# Designing a nanobody against ribosomal protein bS6c

The target is small ribosomal subunit protein bS6c from Pyropia yezoensis.

Target sequence: MLTAENIQLNCYETVYILKSDLNEDKTLSIINDYKSMLTNGGAKNIVLQHRGRRHLSYTINDYHDGIYVQVNYEGNGQLVKSFEKSLRFDDNIIRYLTNKQKRNIKKDS

Starting nanobody, numbered sequentially along its chain: QLQLVESGGGLVQAGGSMRLSCAASRNSDIYYWGWHRQAPGKQRELVAKILISNTSYADSVKGRFTISRDNTKNTVYLQMNSLKVEDTAVYYCAAIALYTGLTYWGQGTQVTVSS

Here is the predicted structure of the unmutated complex.
């Protein structure tokens, strides 16, 4: 039986970059799909930021710019693996990167 | 253990239609479904996929094949219309489960298109 002490969520930030030639409806559909995937995988405190079209520091698959999406969330390691695997298999994703953040420590502003 | 069971293959005349099914053996949250095929002497190729809710197709089958799924049955389908002799292959179902992150494959089902 799993208890609260056996379940550990960590804070993550994933930035993923969409192909710049996607239309707005397709872009939003993909973003919503990944938000739903995180929710279904047990992610908590999901904060999504559409950071807009930005220039790439180098060309990736003949793209010079991309649509940046930042997602902050709390989840377990398996969810992060599945999320990154889905991004890897998505032809619409140019690049992605996940950073693990300090857990369970909150700073006063 | 998640197992994939394919069905629906067989012999069909060129110009005909056929529907393949692939059912997952247990209730899992599958975020990727794929149909692949391998013709004699060729490498396995992706034919159609669903990634979360987005479908895509190989150029050779666009407009003729349709991938769909029924989440209540944990089943993916491949509707194949206007079949050609070059569609003859063993067709494999693939799935990736959210909670394990593992890729699962079916055993394959033979599709033979006769002229």
């Amino acid at each position: 039986m799993l208890t609260a002490e056996n379940i550990q969520l960590n804070c993550y930030e994933t930035v993923y970059i969409l192909k710049s030639d996607l239309n707005e409806d397709k872009t939003l559909s993909i973003i919503n799909d990944y938000k739903s995937m995180l929710t279904n995988g047990g992610a908590k405190n999901i904060v999504l930021q559409h950071r807009g079209r930005r220039h790439l520091s180098y060309t990736i698959n003949d793209y010079h710019d991309g649509i940046y999406v930042q997602v902050n969330y709390e989840g377990n390691g398996q969810l992060v693996k599945s999320f990154e695997k889905s991004l890897r298999f998505d032809d619409n994703i140019i690049r992605y990167l996940t950073n693990k953040q300090k857990r369970n420590i909150k700073k006063d502003s | 253990q998640l197992q994939l069971v394919e069905s629906g293959g067989g012999l069909v005349q060129a110009g005909g239609s056929m529907r393949l099914s692939c059912a997952a053996s247990r209730n899992s949250d599958i975020y990727y479904w794929g149909w692949h095929r391998q013709a004699p002497g060729k490498q396995r190729e992706l034919v159609a996929k669903i990634l979360i809710s987005n479908t895509s197709y190989a150029d050779s089958v666009k407009g003729r094949f349709t991938i769909s799924r029924d989440n209540t049955k944990n089943t993916v389908y491949l509707q194949m219309n206007s079949l050609k002799v070059e569609d003859t292959a063993v067709y494999y179902c693939a799935a990736i489960a959210l909670y394990t992150g593992l890729t699962y494959w079916g055993q394959g089902t033979q599709v033979t298109v006769s002229s």

All structures and outcomes here come from comparing computed models of the interface, not from measurements.

## 1. Candidate N54G/L98K

Problem: Does N54G/L98K show enhanced predicted affinity over the starting design, our first baseline?

Solution: No, it is greatly diminished. In the baseline, CDR2 residue N54 hydrogen-bonds to target K26 and D33, while CDR3 residue L98 rests against target M37, N40 and G41. Glycine removes the bonding side chain, and lysine brings charge to an uncharged patch. Either could explain why the candidate cannot be placed reliably.

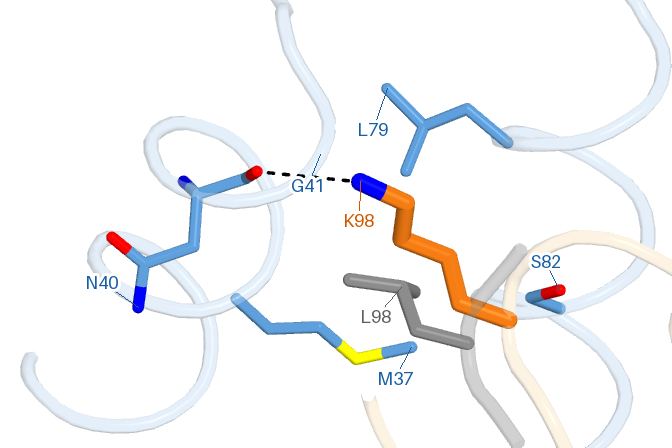
L98K near target M37, N40 and G41, with the old side chain gray, the new one orange and target residues blue. The close-ups each come from a single predicted structure, whose polar contacts are dashed; the description keeps to bonds found in a majority of the models.

## 2. Candidate T100Q/T103V

Problem: True or false: T100Q/T103V weakens predicted binding.

Solution: True, so the baseline stays. In CDR3, position 100 only grazes the target with either side chain. V103 meets target F89 but lacks the hydroxyl that bonded to target K85. Binder L98 also loses its contacts with target M37, N40 and S82, so the new hydrophobic contact seems too little compensation.

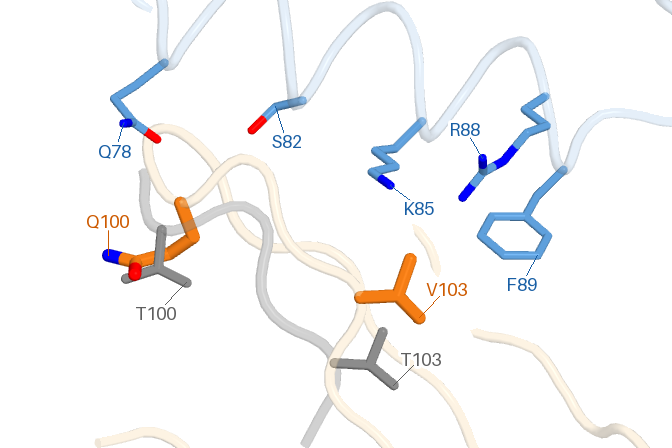
T100Q/T103V with target Q78, S82, K85 and F89.

## 3. Candidate S53T/T55I/I96L

Problem: Will S53T/T55I/I96L let the binder engage the target more strongly in the model?

Solution: Yes, stronger binding is predicted, and this becomes the baseline. In CDR2, T53 keeps the hydrogen bond to target D33 and adds packing and a backbone hydrogen bond there. I55 makes no lasting contact, and L96 in CDR3 touches target K85 and F89 as isoleucine did. A snugger fit at D33 is plausible, though no swap is tested alone.

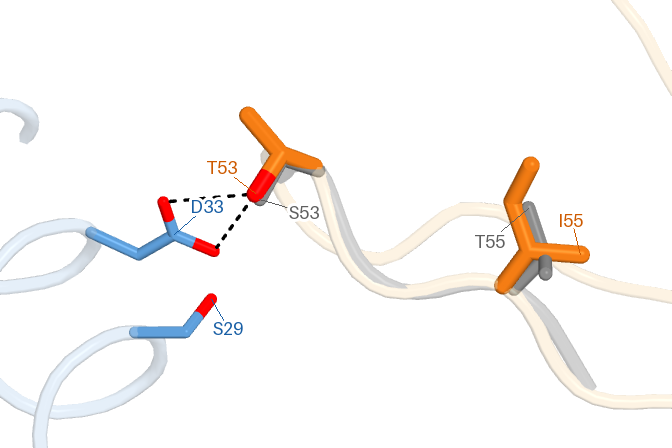
S53T/T55I with target S29 and D33.

## 4. Candidate L51N

Problem: How does L51N compare with the baseline?

Solution: It probably underperforms by a wide margin and is dropped. L51 in CDR2 lies against target S86 and D90, whereas with asparagine the model finds no dependable binding position. The side chains are similar in size, which suggests that leucine's nonpolar surface matters.

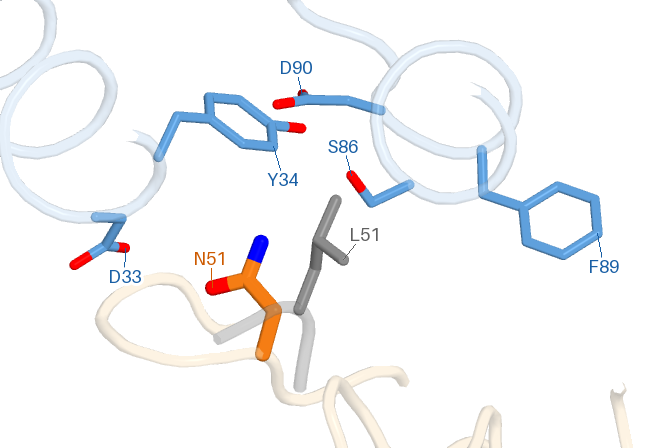
L51N laid onto the baseline's pose, near target Y34, S86, F89 and D90.

## 5. Candidate T53Y

Problem: Does T53Y show enhanced predicted affinity over the baseline?

Solution: No, it is sharply diminished. Binder T53 both touches and hydrogen-bonds to target D33, and the swap leaves no trustworthy complex. Tyrosine also has a hydroxyl, but holds it beyond a bulky ring, probably too far out for the same bond.

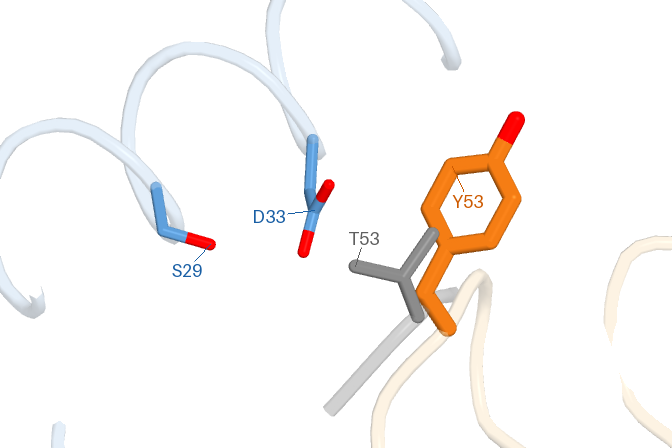
T53Y beside target S29 and D33.

## 6. Candidate L51Y/N54I/Y99D

Problem: True or false: L51Y/N54I/Y99D makes the nanobody a weaker binder in the model.

Solution: True, it is predicted to be much weaker, and its placement becomes uncertain. The swaps enlarge binder position 51, remove the amide that bonds to target K26 and D33, and put an acid where Y99 in CDR3 bonds to the backbone of target N40. Their effects cannot be separated.

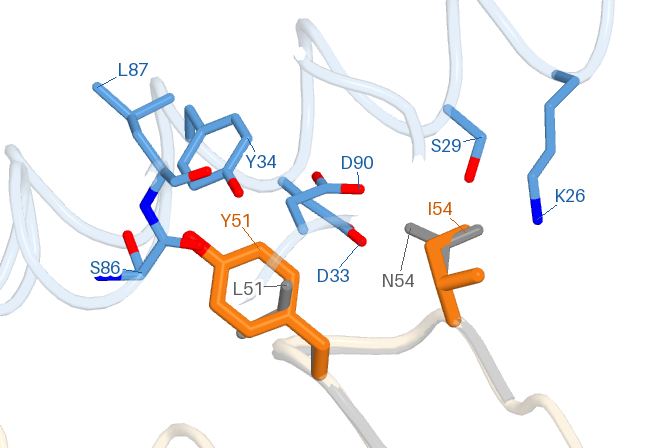
L51Y/N54I overlaid on the baseline's pose, with target K26, D33, S86 and D90.

## 7. Candidate Y31T/I52R/T53Y

Problem: Will Y31T/I52R/T53Y let the binder engage the target more strongly in the model?

Solution: No, far weaker binding is expected, and no convincing arrangement emerges. In the baseline, Y31 in CDR1 and I52 in CDR2 both lean on target M37. Threonine shortens the former, and arginine puts charge beside that nonpolar side chain. Yet T53Y is already damaging alone, so this says little about the other swaps.

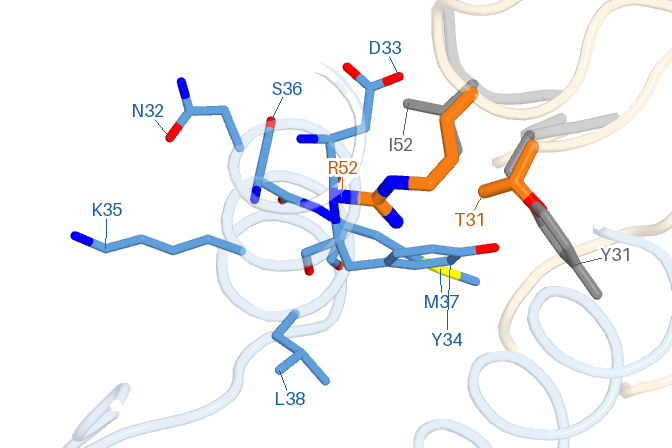
Y31T/I52R laid onto the baseline's pose, near target D33, Y34 and M37.

## 8. Candidate Y32F

Problem: Evaluate Y32F: how does it fare against the baseline?

Solution: It probably underperforms, so tyrosine stays. Without its hydroxyl, this CDR1 ring goes from brushing target F89 to settling against it. However, binder Y31, L51 and I52 lose contact with target S86, D90 and Y34, respectively. The local gain appears to cost the surrounding fit.

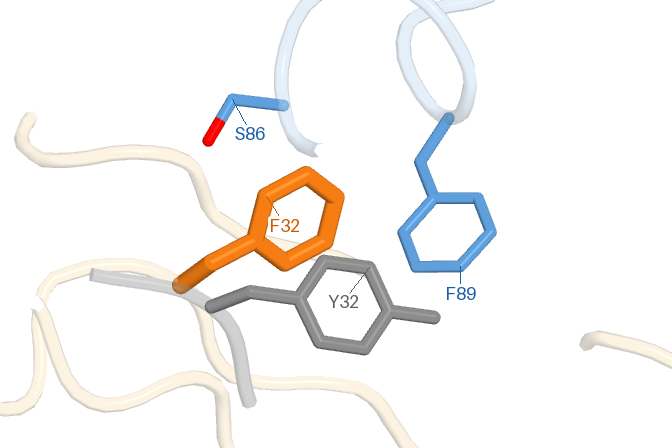
Y32F beside target S86 and F89.

## 9. Candidate L51D/L98N

Problem: Does L51D/L98N enhance computed affinity over the baseline?

Solution: No, computed affinity falls steeply, and the model cannot settle on a complex. Binder L51 normally meets target S86 and D90, and L98 meets target M37 and N40. Both leucines turn polar, probably sacrificing hydrophobic packing, and the aspartate may also repel target D90.

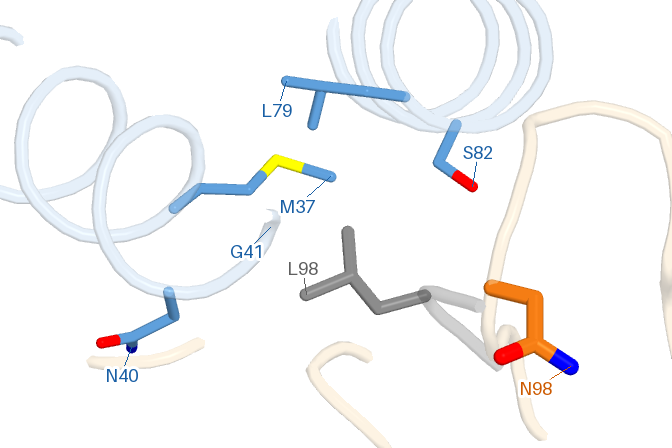
L98N overlaid on the baseline's pose, with target M37, N40, G41 and S82.

## 10. Candidate L51E

Problem: True or false: L51E weakens modelled binding.

Solution: True, and severely, leaving no reliable docking. Glutamate puts a negative charge where binder L51 touched target S86 and the acidic D90. Repulsion may contribute, but neutral asparagine also fares badly, so losing leucine's nonpolar fit is the likelier common cause.

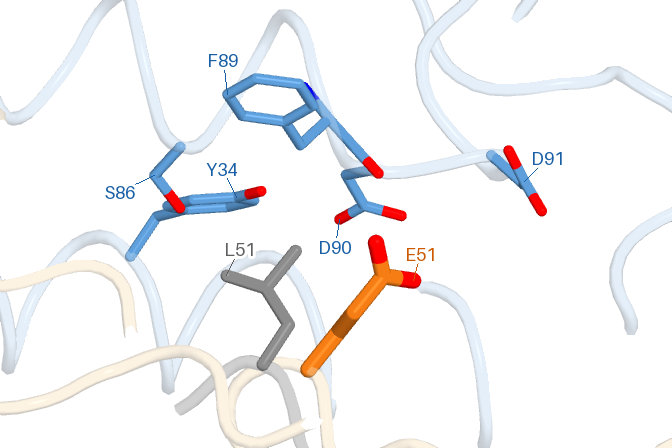
L51E among target Y34, S86, F89, D90 and D91.

## 11. Candidate L96T/A97V/Y99F

Problem: Is L96T/A97V/Y99F expected to engage the target more strongly?

Solution: No, much less strongly, and its predicted position is unclear. In CDR3, T96 offers less nonpolar surface to target K85 and F89, V97 adds bulk where alanine skims target S82, and F99 lacks the hydroxyl that bonded to target N40's backbone. Any of these could contribute.

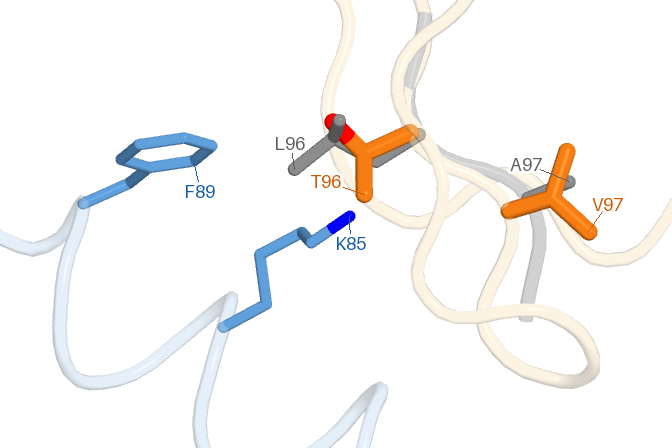
L96T/A97V laid onto the baseline's pose, beside target K85 and F89.

## 12. Candidate I52L/N54R

Problem: How does I52L/N54R affect the binder relative to the baseline?

Solution: It probably outperforms the baseline, and both swaps carry forward. Binder L52 preserves the packing against target D33, Y34 and M37. R54 trades hydrogen bonds to target K26 and D33 for salt bridges to D33 and D90, plus contact with I30, although binder T53 loses its backbone bond. A long, positive side chain linking these acids is the likely gain, but L52 may contribute too.

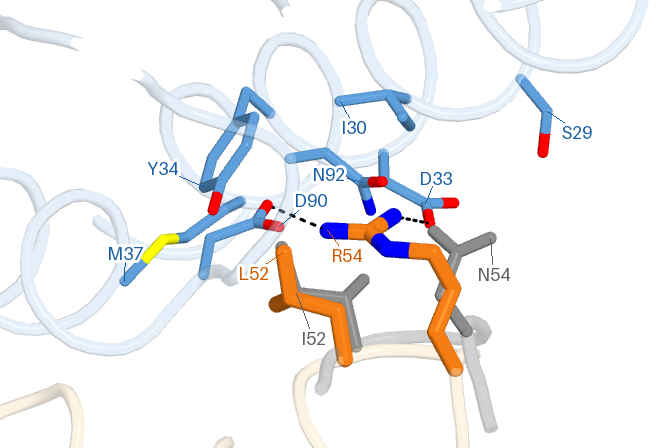
I52L/N54R with target I30, D33, Y34, M37 and D90.

## 13. Candidate Y31E/L52V/R54V

Problem: Does Y31E/L52V/R54V show enhanced predicted affinity over the baseline?

Solution: No, it is heavily diminished, with no credible bound arrangement. Binder V54 cannot form salt bridges to target D33 and D90, V52 has less reach toward target Y34 and M37, and E31 brings charge near M37. The loss may be shared among them.

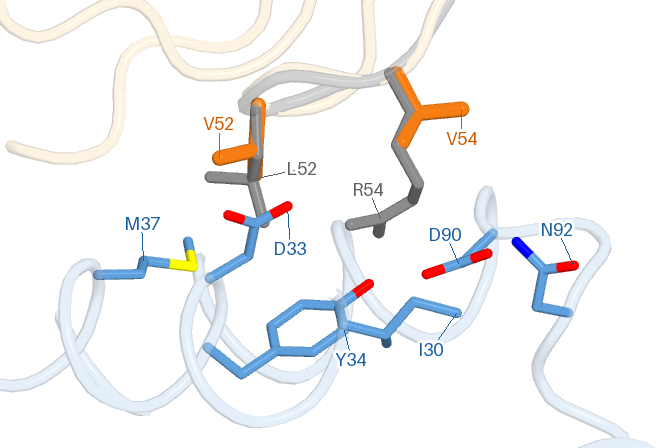
L52V/R54V overlaid on the baseline's pose, with target D33, Y34, M37 and D90.

## 14. Candidate Y31L/L51I/R54Y

Problem: True or false: Y31L/L51I/R54Y is predicted to bind more weakly.

Solution: True, the predicted drop is large. Binder L31 still touches target M37 and S82, and I51 meets target S86, F89 and D90. Y54, however, rests against target N92 and gives up the salt bridges, plausibly the main cost. Elsewhere, binder G101 gains a backbone bond to target S82, while T103 loses its bond to target K85.

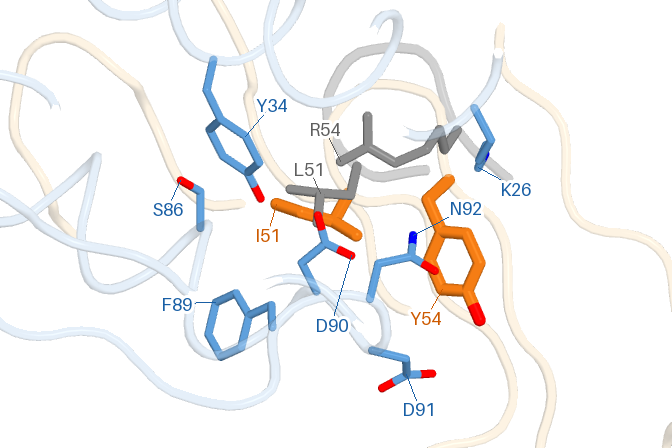
L51I/R54Y with target S86, F89, D90 and N92.

## 15. Candidate L51K/T53W/L96Y

Problem: Will L51K/T53W/L96Y strengthen modelled engagement with the target?

Solution: No, far weaker binding is predicted, and the binder's placement is unresolved. Lysine makes binder position 51 charged, and tryptophan puts a large ring beside target D33, echoing the unfavorable L51E and T53Y. Those earlier results leave the effect of Y96, near target K85 and F89, unknown.

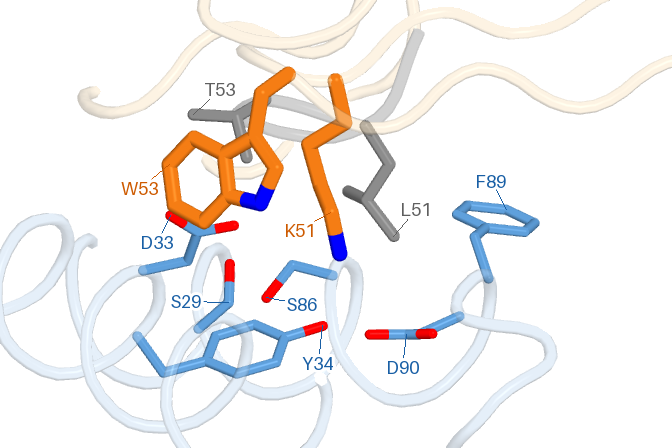
L51K/T53W laid onto the baseline's pose, near target D33, S86, F89 and D90.

## 16. Candidate Y31P

Problem: Evaluate Y31P: how does it compare with the baseline?

Solution: It probably outperforms the baseline and is kept. Proline retains contact with target M37 but releases S82 and S86. In CDR3, L96 now touches target S82, G101 bonds to it through the backbone, and Y99 meets target G41. Meanwhile, L96 leaves target F89 and T103 loses its bond to target K85. Removing the aromatic ring may let CDR3 settle closer, or proline may stiffen CDR1. Other smaller residues here appear only in losing combinations, so neither explanation is established.

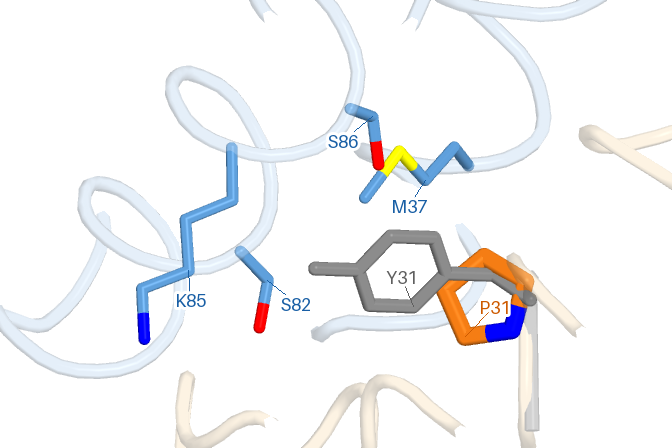
Y31P with target M37, S82, K85 and S86.

## What this target wants

The best design carries Y31P/I52L/S53T/N54R/T55I/I96L. It is predicted to bind far better than the start, with a confidently modelled interface.

Final sequence: QLQLVESGGGLVQAGGSMRLSCAASRNSDIPYWGWHRQAPGKQRELVAKILLTRISYADSVKGRFTISRDNTKNTVYLQMNSLKVEDTAVYYCAALALYTGLTYWGQGTQVTVSS

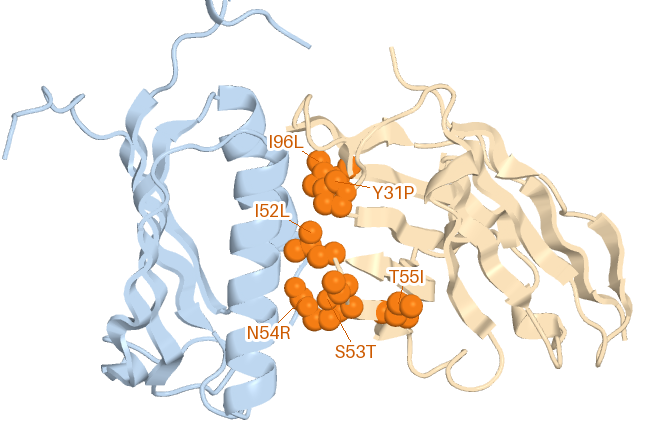
The final complex, with the target pale blue, the binder pale orange and side chains that differ from the start as orange spheres.

In CDR2, the predictions favor leucine at 51 against target S86, F89 and D90, and an aliphatic residue at 52 against target Y34 and M37. Position 53 suits a small hydroxyl side chain for target D33, and 54 an arginine bridging target D33 and D90. Binder K49, never varied, pairs with target D91.

In CDR1, they favor P31 against target M37, and tyrosine over phenylalanine at 32. In CDR3, they favor retaining nonpolar L96 against target S82 and K85, L98 against target M37, N40 and G41, and Y99 bonded to target N40's backbone. The backbone of binder A97, L98 and G101 gathers around target S82.

The clearest things to avoid are polar or charged residues at binder position 51 and large rings at 53. Every candidate that replaces R54 or L98 also fares far worse in the predictions, though always alongside other swaps.